The site on this target sets a problem of mixed chemistry: long, positively charged arginine and lysine side chains lie among hydrophobic ones, so a binder must accommodate charge while covering nonpolar surface. The target is a TrmB N-terminal domain-containing transcription regulator from a Candidatus Pacearchaeota archaeon, and the binder is a nanobody of 122 residues. Every structure and binding effect here, however plausible, is computed rather than measured.

Target sequence: MAIKMEVVNQMEDEKVFEIVKSSGNTGRTITEIVSMSRLPRSVVRILLARLEGAEKVGFRKIGMAKIYSAEVQ

Starting nanobody: QVQLQESGGGLVQAGGSLRLSCAVSGSISSIDYMDWYRQAPGKQRELVASLTDEGYTVYADSVKGRFTITRDNAKNTVYLQMNSLKPEDTAVYYCHADVLLAGGSGRFAEYWGQGTQVTVSS

Co-folded model of the target and the binder:
């Protein structure tokens, strides 16, 4: 499955944000977000990167994994 | 075991350029995406650039037009070309990768490098 850059640039970070937000303080891994959104992993990565840059999500490390949660404060 | 090794950091005058490299070694099937993060003293870590296997990129607004992330698949290496460097770019730069592990498990795992210092003097 290939999604062009132009489609990604228009898009769906609200869907990914709501999935992250729904976890509260527990957080979500990228793998969980991919499964729940049914979006391609590369698309999810880009949307998470946009949300990180907008300071809407952050992550904590557990081991090597990034665990995303919504930035509230 | 998978390891990421950054190189190319150093001291450079404002307006100058550096090229960072991050080589991935170990038993992997493919690299799903690679990122550069940076952290300046007393600041939170921030995403600088991300590149996916399909070629999607994201850049922090503060580096757009000046930094370019690229990948050499033959070498399993990602690069960050940093041009028009400013003192505010001074930070430790960390490579991060999400990889599909070898062995057919279908399992993704994330890895971080140790970081490389970039210092931009005025």
């Amino acid at each position: 499955m290939a999604i062009k850059m132009e489609v990604v640039n228009q898009m769906e970070d609200e869907k990914v944000f709501e999935i992250v937000k729904s976890s509260g303080n527990t957080g979500r891994t990228i793998t969980e977000i991919v499964s729940m959104s049914r979006l391609p992993r590369s698309v999810v990565r880009i949307l998470l990167a946009r949300l990180e840059g907008a300071e809407k999500v952050g992550f904590r490390k557990i081991g090597m994994a990034k665990i995303y949660s919504a930035e509230v404060q | 075991q998978v390891q990421l090794q950054e190189s190319g950091g150093g001291l450079v005058q404002a307006g100058g350029s550096l090229r960072l490299s991050c080589a991935v070694s170990g038993s992997i099937s493919s690299i799903d995406y690679m990122d550069w993060y940076r952290q300046a003293p007393g600041k939170q870590r921030e995403l600088v650039a991300s590149l996916t296997d399909e070629g999607y990129t994201v850049y922090a607004d503060s580096v757009k037009g000046r930094f370019t992330i690229t990948r050499d698949n033959a070498k399993n290496t990602v690069y960050l070309q940093m041009n028009s460097l400013k003192p505010e770019d001074t930070a430790v730069y960390y490579c991060h990768a999400d990889v599909l592990l070898a062995g057919g498990s279908g399992r993704f795992a994330e890895y971080w490098g140790q970081g490389t210092q970039v210092t931009v003097s005025s």

Numbering is sequential along each chain, with no antibody numbering scheme. Each design makes one or more substitutions in the template, the best binder so far, which at first is the starting nanobody.

## Design 1: Y56R/V58F

The Y56R/V58F variant is predicted to engage the target more strongly than the template does. Both positions lie in CDR2, facing a target helix. Arg56 rests against target Ile46, as the tyrosine did. Val58 touched target Ile46 and Ala49, whereas the larger Phe58 covers Ala49 and reaches Arg50, whose long side chain can suit an aromatic ring. Elsewhere, binder Leu47 gains contact with target Glu52, and binder Tyr111 with target Met64. Neither substitution can take the credit alone, and both pass into the template.

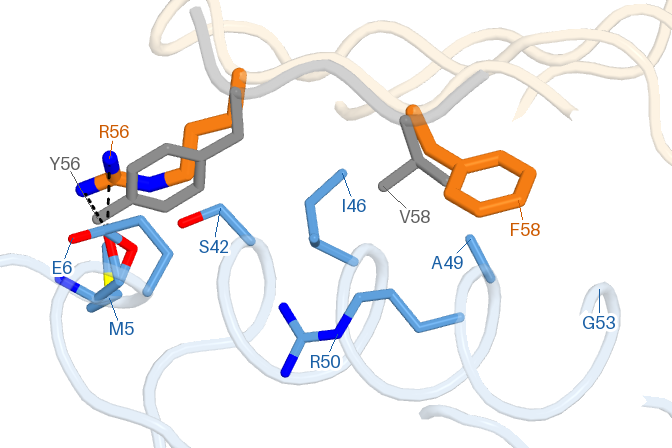
Y56R/V58F near target Ile46, Ala49 and Arg50, with old side chains in gray, new ones in orange and target residues in blue. Dashes in these pictures mark polar contacts in a single prediction; the text counts only contacts that most of the models share.

## Design 2: D35L/T52S

With D35L/T52S, predicted affinity falls sharply, and the binder has no reliable placement on the target. In the template, Asp35 of CDR1 forms salt bridges with target Arg45 and Lys66, while Thr52 of CDR2 lies against target Ser42, Arg45 and Ile46. Leucine removes a charge and serine a methyl group, so either could contribute. The template is unchanged.

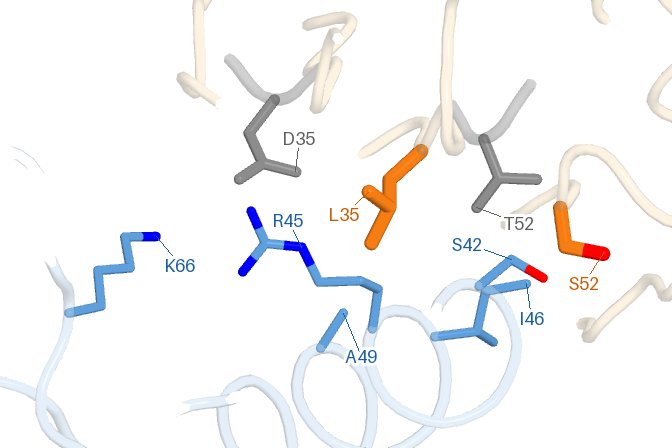
D35L/T52S with target Ser42, Arg45, Ile46, Ala49 and Lys66.

## Design 3: Y111I

The prediction places Y111I far below the template, and no dependable complex emerges. Tyr111, in CDR3, touches only target Met64, which isoleucine should suit chemically. That contact does not explain so large a loss; perhaps the ring helps shape the loop. Tyr111 stays.

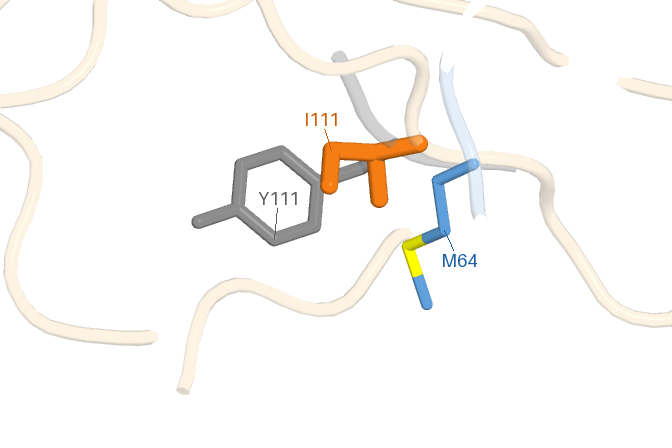
Y111I laid onto the template's pose, beside target Met64.

## Design 4: D35R

Modelled binding suffers badly with D35R, leaving the binder's position uncertain. The substitution puts a long, positive side chain where aspartate paired with target Arg45 and Lys66. Repulsion and crowding are both plausible causes, and the template keeps Asp35.

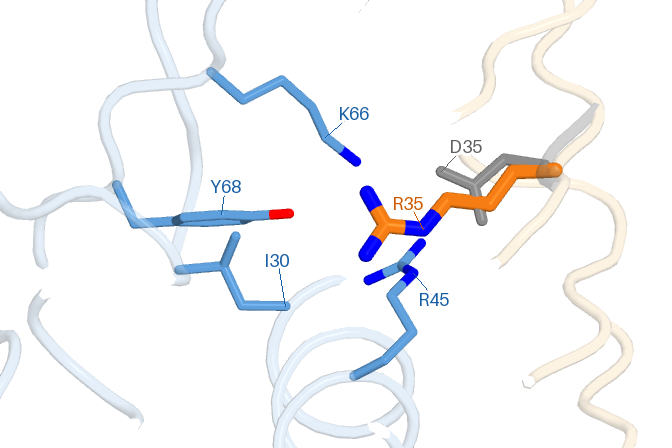
D35R laid onto the template's pose, among target Ile30, Arg45, Lys66 and Tyr68.

## Design 5: E110Q

The expected consequence of E110Q is greatly weakened binding, with no trustworthy arrangement of the two chains. Glu110 of CDR3 rests against target Ala65 and hydrogen-bonds to the backbone of target Lys66. Glutamine is nearly the same size and can also hydrogen-bond, so these contacts hardly account for the result. The negative charge may matter near so basic a surface. Glu110 is retained.

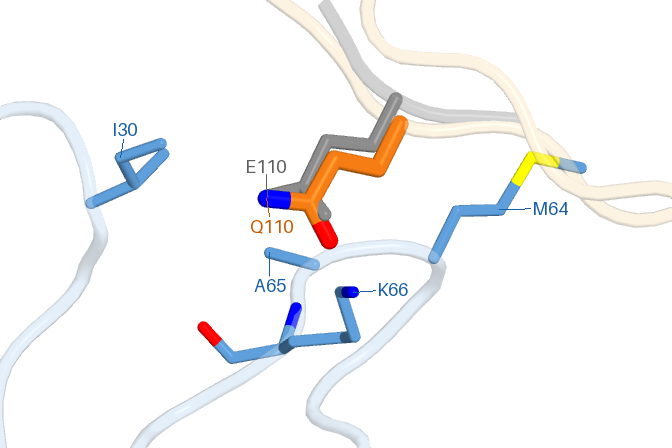
E110Q laid onto the template's pose, near target Met64, Ala65 and Lys66.

## Design 6: R56F

The R56F variant binds the target more strongly than the template does in the model. Arg56 touched only target Ile46. Phe56 keeps that contact, adds target Ser42, and reaches Ile3, Lys4, Met5 and Val8 at the target's N-terminus. A flat, nonpolar ring seems to suit this largely hydrophobic patch. The starting tyrosine did not make these extra contacts, so aromaticity alone may not suffice. Phe56 joins Phe58 in the template.

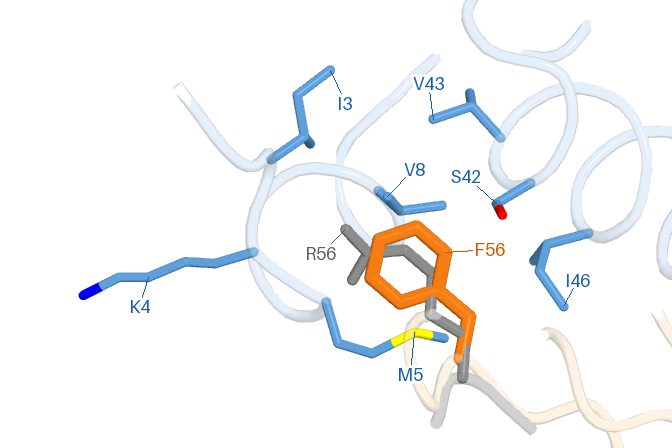
R56F with target Ile3, Lys4, Met5, Val8, Ser42 and Ile46.

## Design 7: F56I

With F56I, computed affinity falls. Ile56 still meets target Ile46 but loses Ser42 and the target's N-terminal segment, and an added contact between binder Tyr37 and target Glu52 does not make up the difference. Isoleucine is hydrophobic too, so the ring's shape and reach probably matter. Phe56 remains.

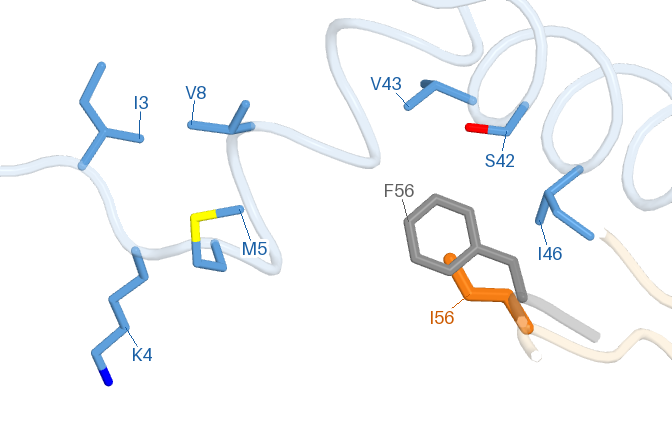
F56I beside target Ile3, Met5, Val8, Ser42 and Ile46.

## Design 8: D32W

D32W ranks well below the template in predicted binding. Asp32, in CDR1, both lies against target Arg41 and forms a salt bridge with it. Tryptophan keeps the touch but cannot supply the charge. Covering this arginine appears to be a poor replacement for pairing with it, and Asp32 is kept.

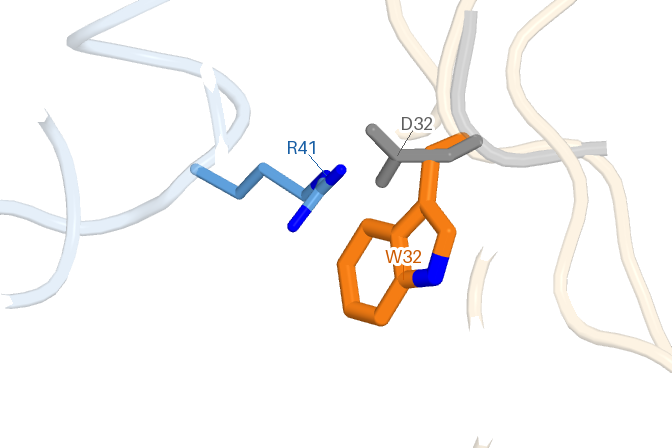
D32W next to target Arg41.

## Design 9: F56V/F108W

F56V/F108W is predicted to hurt binding severely. Val56 retains only target Ile46 from the broad patch that phenylalanine covered, while Trp108 in CDR3 meets target Arg41 as Phe108 did. The binder's own Arg45, in the framework, loses its backbone hydrogen bond and packing with target Phe59, and binder Thr52 parts from target Arg45. The loss at position 56 echoes F56I, but the tryptophan's share is unknown. Neither substitution is adopted.

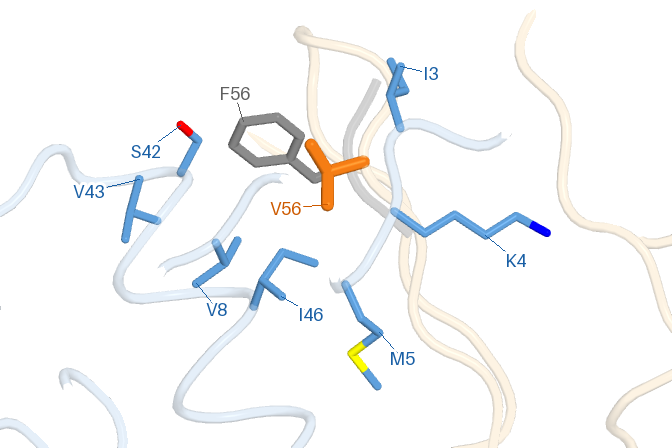
F56V near target Ile3, Met5, Val8, Ser42 and Ile46.

## Design 10: F58V/D98E

The modelled consequence of F58V/D98E is much weaker binding, without a well-defined complex. Returning to valine removes the ring that lay on target Ala49 and Arg50. In CDR3, Asp98 forms a salt bridge with target Arg41; glutamate preserves the charge but adds a methylene, which could misplace it. The two effects cannot be separated, and the template stands.

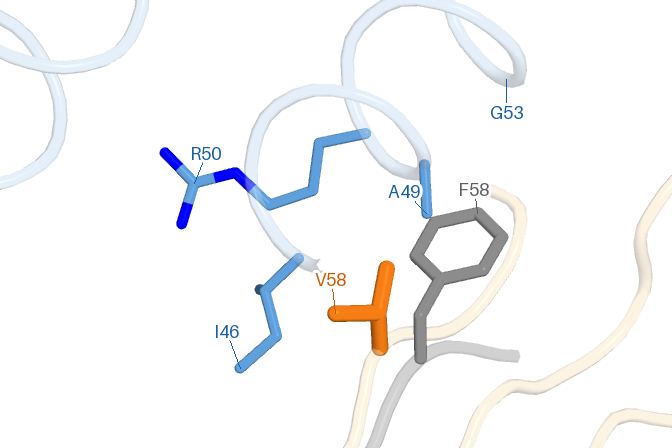
F58V with target Ile46, Ala49, Arg50 and Gly53.

## Design 11: F56Y/D98E

The F56Y/D98E variant is expected to engage the target far less strongly than the template does, and its placement is unreliable. Tyrosine brings a hydroxyl toward the patch around target Met5, Val8 and Ile46, while glutamate again lengthens the partner of target Arg41. The starting nanobody formed a complex with Tyr56, which casts suspicion on D98E, although that substitution is not tested alone. Both are set aside.

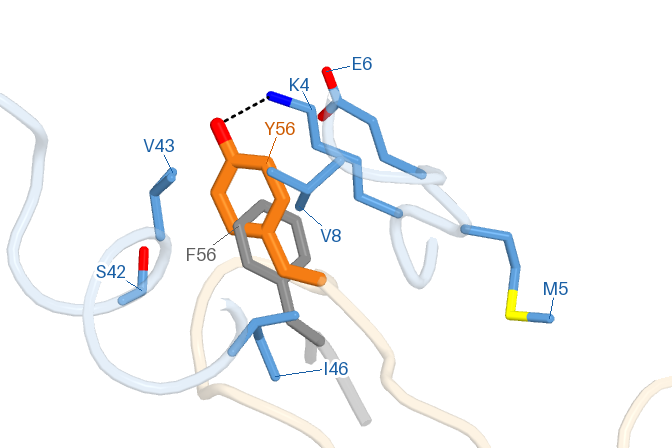
F56Y near target Met5, Val8, Ser42 and Ile46.

## Design 12: D35N

With D35N, predicted affinity drops steeply, and the model offers no convincing complex. Asparagine has almost the shape of aspartate but cannot form its salt bridges with target Arg45 and Lys66. Since bulk hardly changes, this points to the charge itself. Asp35 stays.

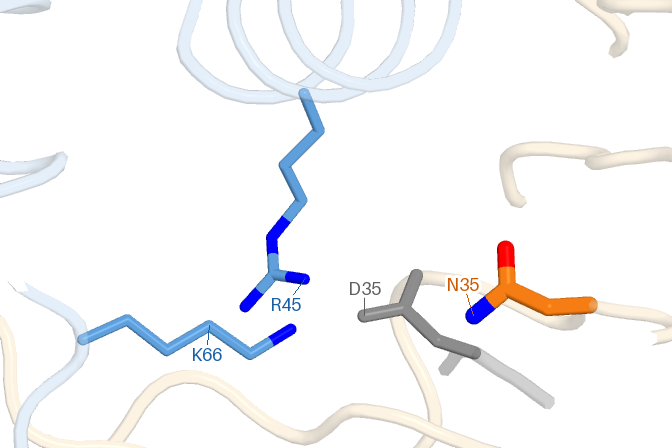
D35N with target Arg45 and Lys66.

## Design 13: D32Q/F58W

The calculation puts D32Q/F58W far beneath the template. Neutral Gln32 gives up the salt bridge to target Arg41 and finds no lasting partner. Trp58 keeps target Arg50 but exchanges Ala49 for Ile46. The lost charge pair fits the D32W result, though the larger ring may also be costly. Neither is carried forward.

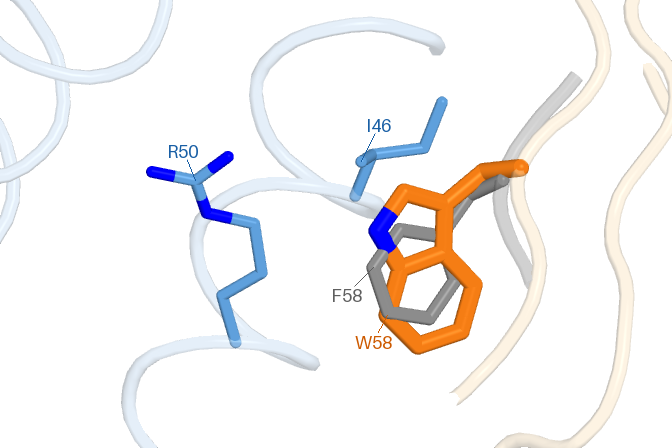
F58W near target Ile46 and Arg50, with the old binder laid onto the new pose.

## Design 14: F58M

F58M substantially impairs predicted binding. Met58 still touches target Ala49 but no longer Arg50, and binder Phe56 also loses target Ile3, Lys4 and Val8. This single substitution shows that position 58 matters in its own right. Its rigid ring may help hold CDR2 where Phe56 can reach the target's N-terminus. The template keeps Phe58.

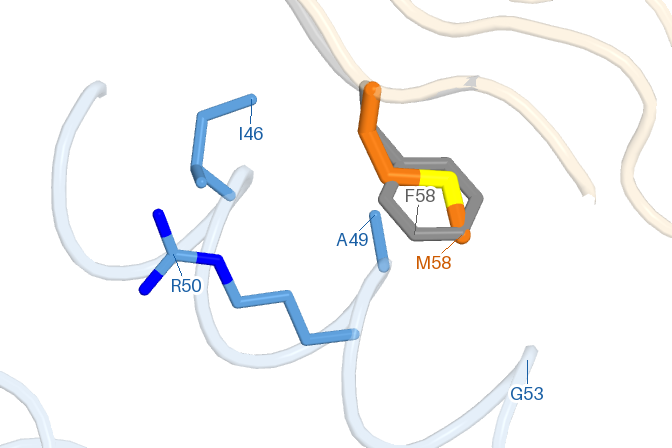
F58M beside target Ile46, Ala49, Arg50 and Gly53.

## Design 15: D35S

The computed consequence of D35S is a large loss of binding, with no credible docking position. Serine is polar, but too short and too neutral to reproduce the salt bridges to target Arg45 and Lys66. As with asparagine, hydrogen-bonding ability seems insufficient, and Asp35 remains.

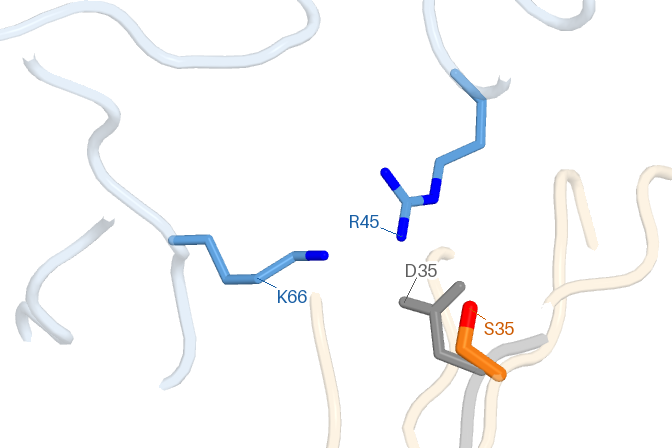
D35S laid onto the template's pose, with target Arg45 and Lys66.

## Design 16: Y33F/E110K

The Y33F/E110K variant is predicted to hold the target much more weakly than the template does, and its orientation is unresolved. Tyr33 of CDR1 lies against target Ile30 and Arg45; phenylalanine keeps the ring but drops the hydroxyl. Lysine reverses the charge of Glu110 beside target Ala65 and Lys66. Given E110Q, the reversal could suffice, leaving the effect of Y33F unknown. The template is unchanged.

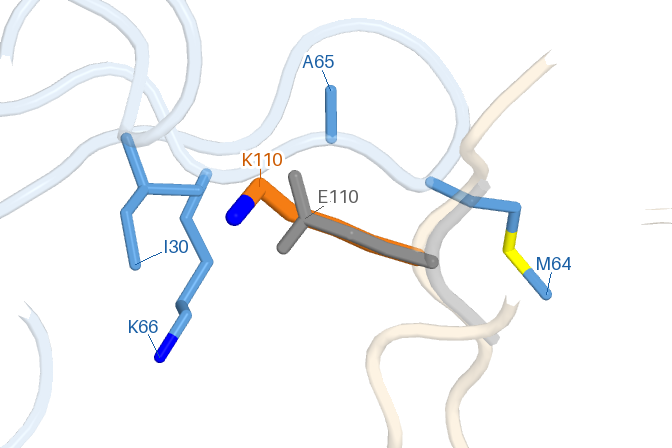
E110K laid onto the template's pose, near target Met64, Ala65 and Lys66.

## Design 17: F108V/Y111Q

With F108V/Y111Q, expected affinity falls a long way, and no binding geometry can be trusted. CDR3 loses two rings: Phe108, which lies against target Arg41, and Tyr111, which only grazes target Met64. Valine offers the arginine less surface, but Y111I was already very costly alone, so the blame cannot be assigned to position 108. Both rings are retained.

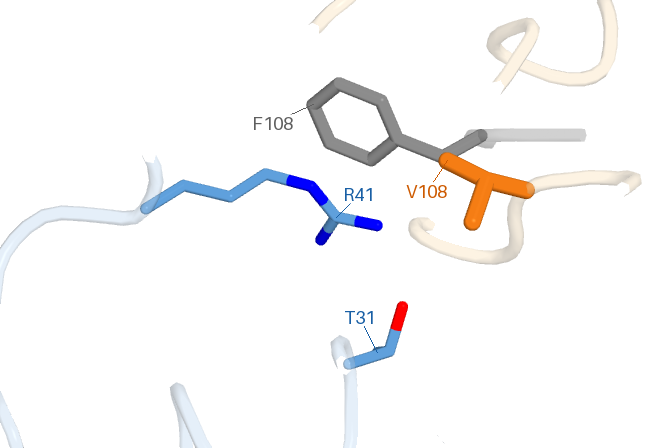
F108V laid onto the template's pose, beside target Thr31 and Arg41.

## Design 18: Y33S/D35S

Y33S/D35S comes out far below the template in modelled binding. Ser33 hydrogen-bonds to target Arg45 in place of the ring's packing against it and target Ile30, while Ser35 makes no persistent target contact. Binder Asp98 gains a salt bridge to target Arg45, and binder Ser50 loses its hydrogen bond to that residue. The rearranged partners apparently cannot replace the originals, although D35S alone could account for the loss. Neither serine is adopted.

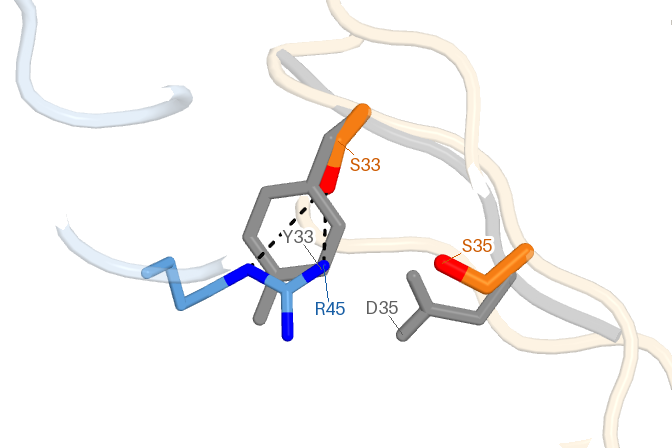
Y33S/D35S near target Arg45, with the old binder laid onto the new pose.

## Design 19: Y33W/T57S

Y33W/T57S does considerable harm to computed binding. Trp33 keeps target Ile30 and Arg45 and adds Arg41, while position 57 in CDR2 only brushes target Met5 and Ile46 as either threonine or serine. Across the interface, binder Arg45 loses its hydrogen bond to the backbone of target Phe59. The larger ring might shift the binder, but the contacts do not clearly explain the size of the loss. The template stands.

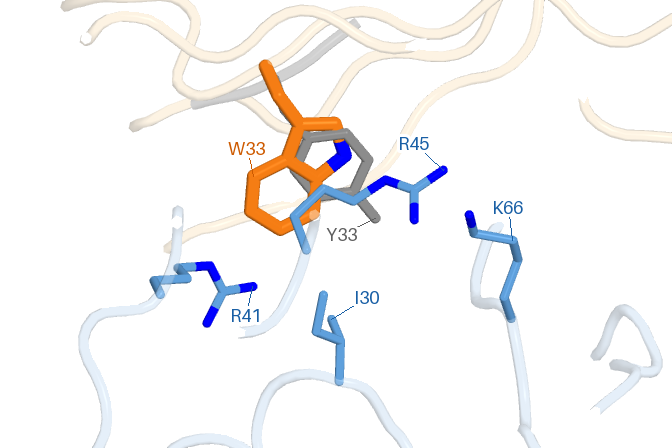
Y33W among target Ile30, Arg41, Arg45 and Lys66.

## What this target asks of a binder

The best binder is design 6, which differs from the start by Y56F/V58F. It is predicted to bind far better than the starting nanobody, with a confidently modelled interface.

Final sequence: QVQLQESGGGLVQAGGSLRLSCAVSGSISSIDYMDWYRQAPGKQRELVASLTDEGFTFYADSVKGRFTITRDNAKNTVYLQMNSLKPEDTAVYYCHADVLLAGGSGRFAEYWGQGTQVTVSS

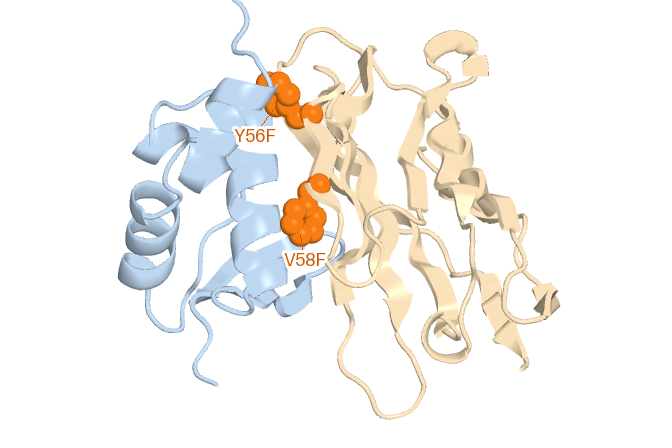
The final complex, with the target in pale blue, the binder in pale orange and side chains that differ from the start as orange spheres.

The predictions favor acidic side chains facing the target's basic residues: binder Asp35 for target Arg45 and Lys66, Asp32 and Asp98 for target Arg41, and Glu110 by the backbone of target Lys66. The evidence is strongest at position 35 and least direct at position 98.

On the hydrophobic side, they favor phenylalanine at binder position 56, spanning target Ile46 and the N-terminal segment, and at position 58, over target Ala49 and Arg50. Binder Tyr33, Phe108 and Tyr111 are best left in place, though only Tyr111 is tested alone. Framework Tyr37 and Trp112 contact the target's strands around Phe59 and Lys66, but are never varied.

The models argue against neutralizing or reversing the interface acids, even with an amide of similar size, and against exchanging the CDR2 rings for aliphatic side chains. Extra bulk is no remedy either, since every design that introduces tryptophan is predicted to bind far more weakly.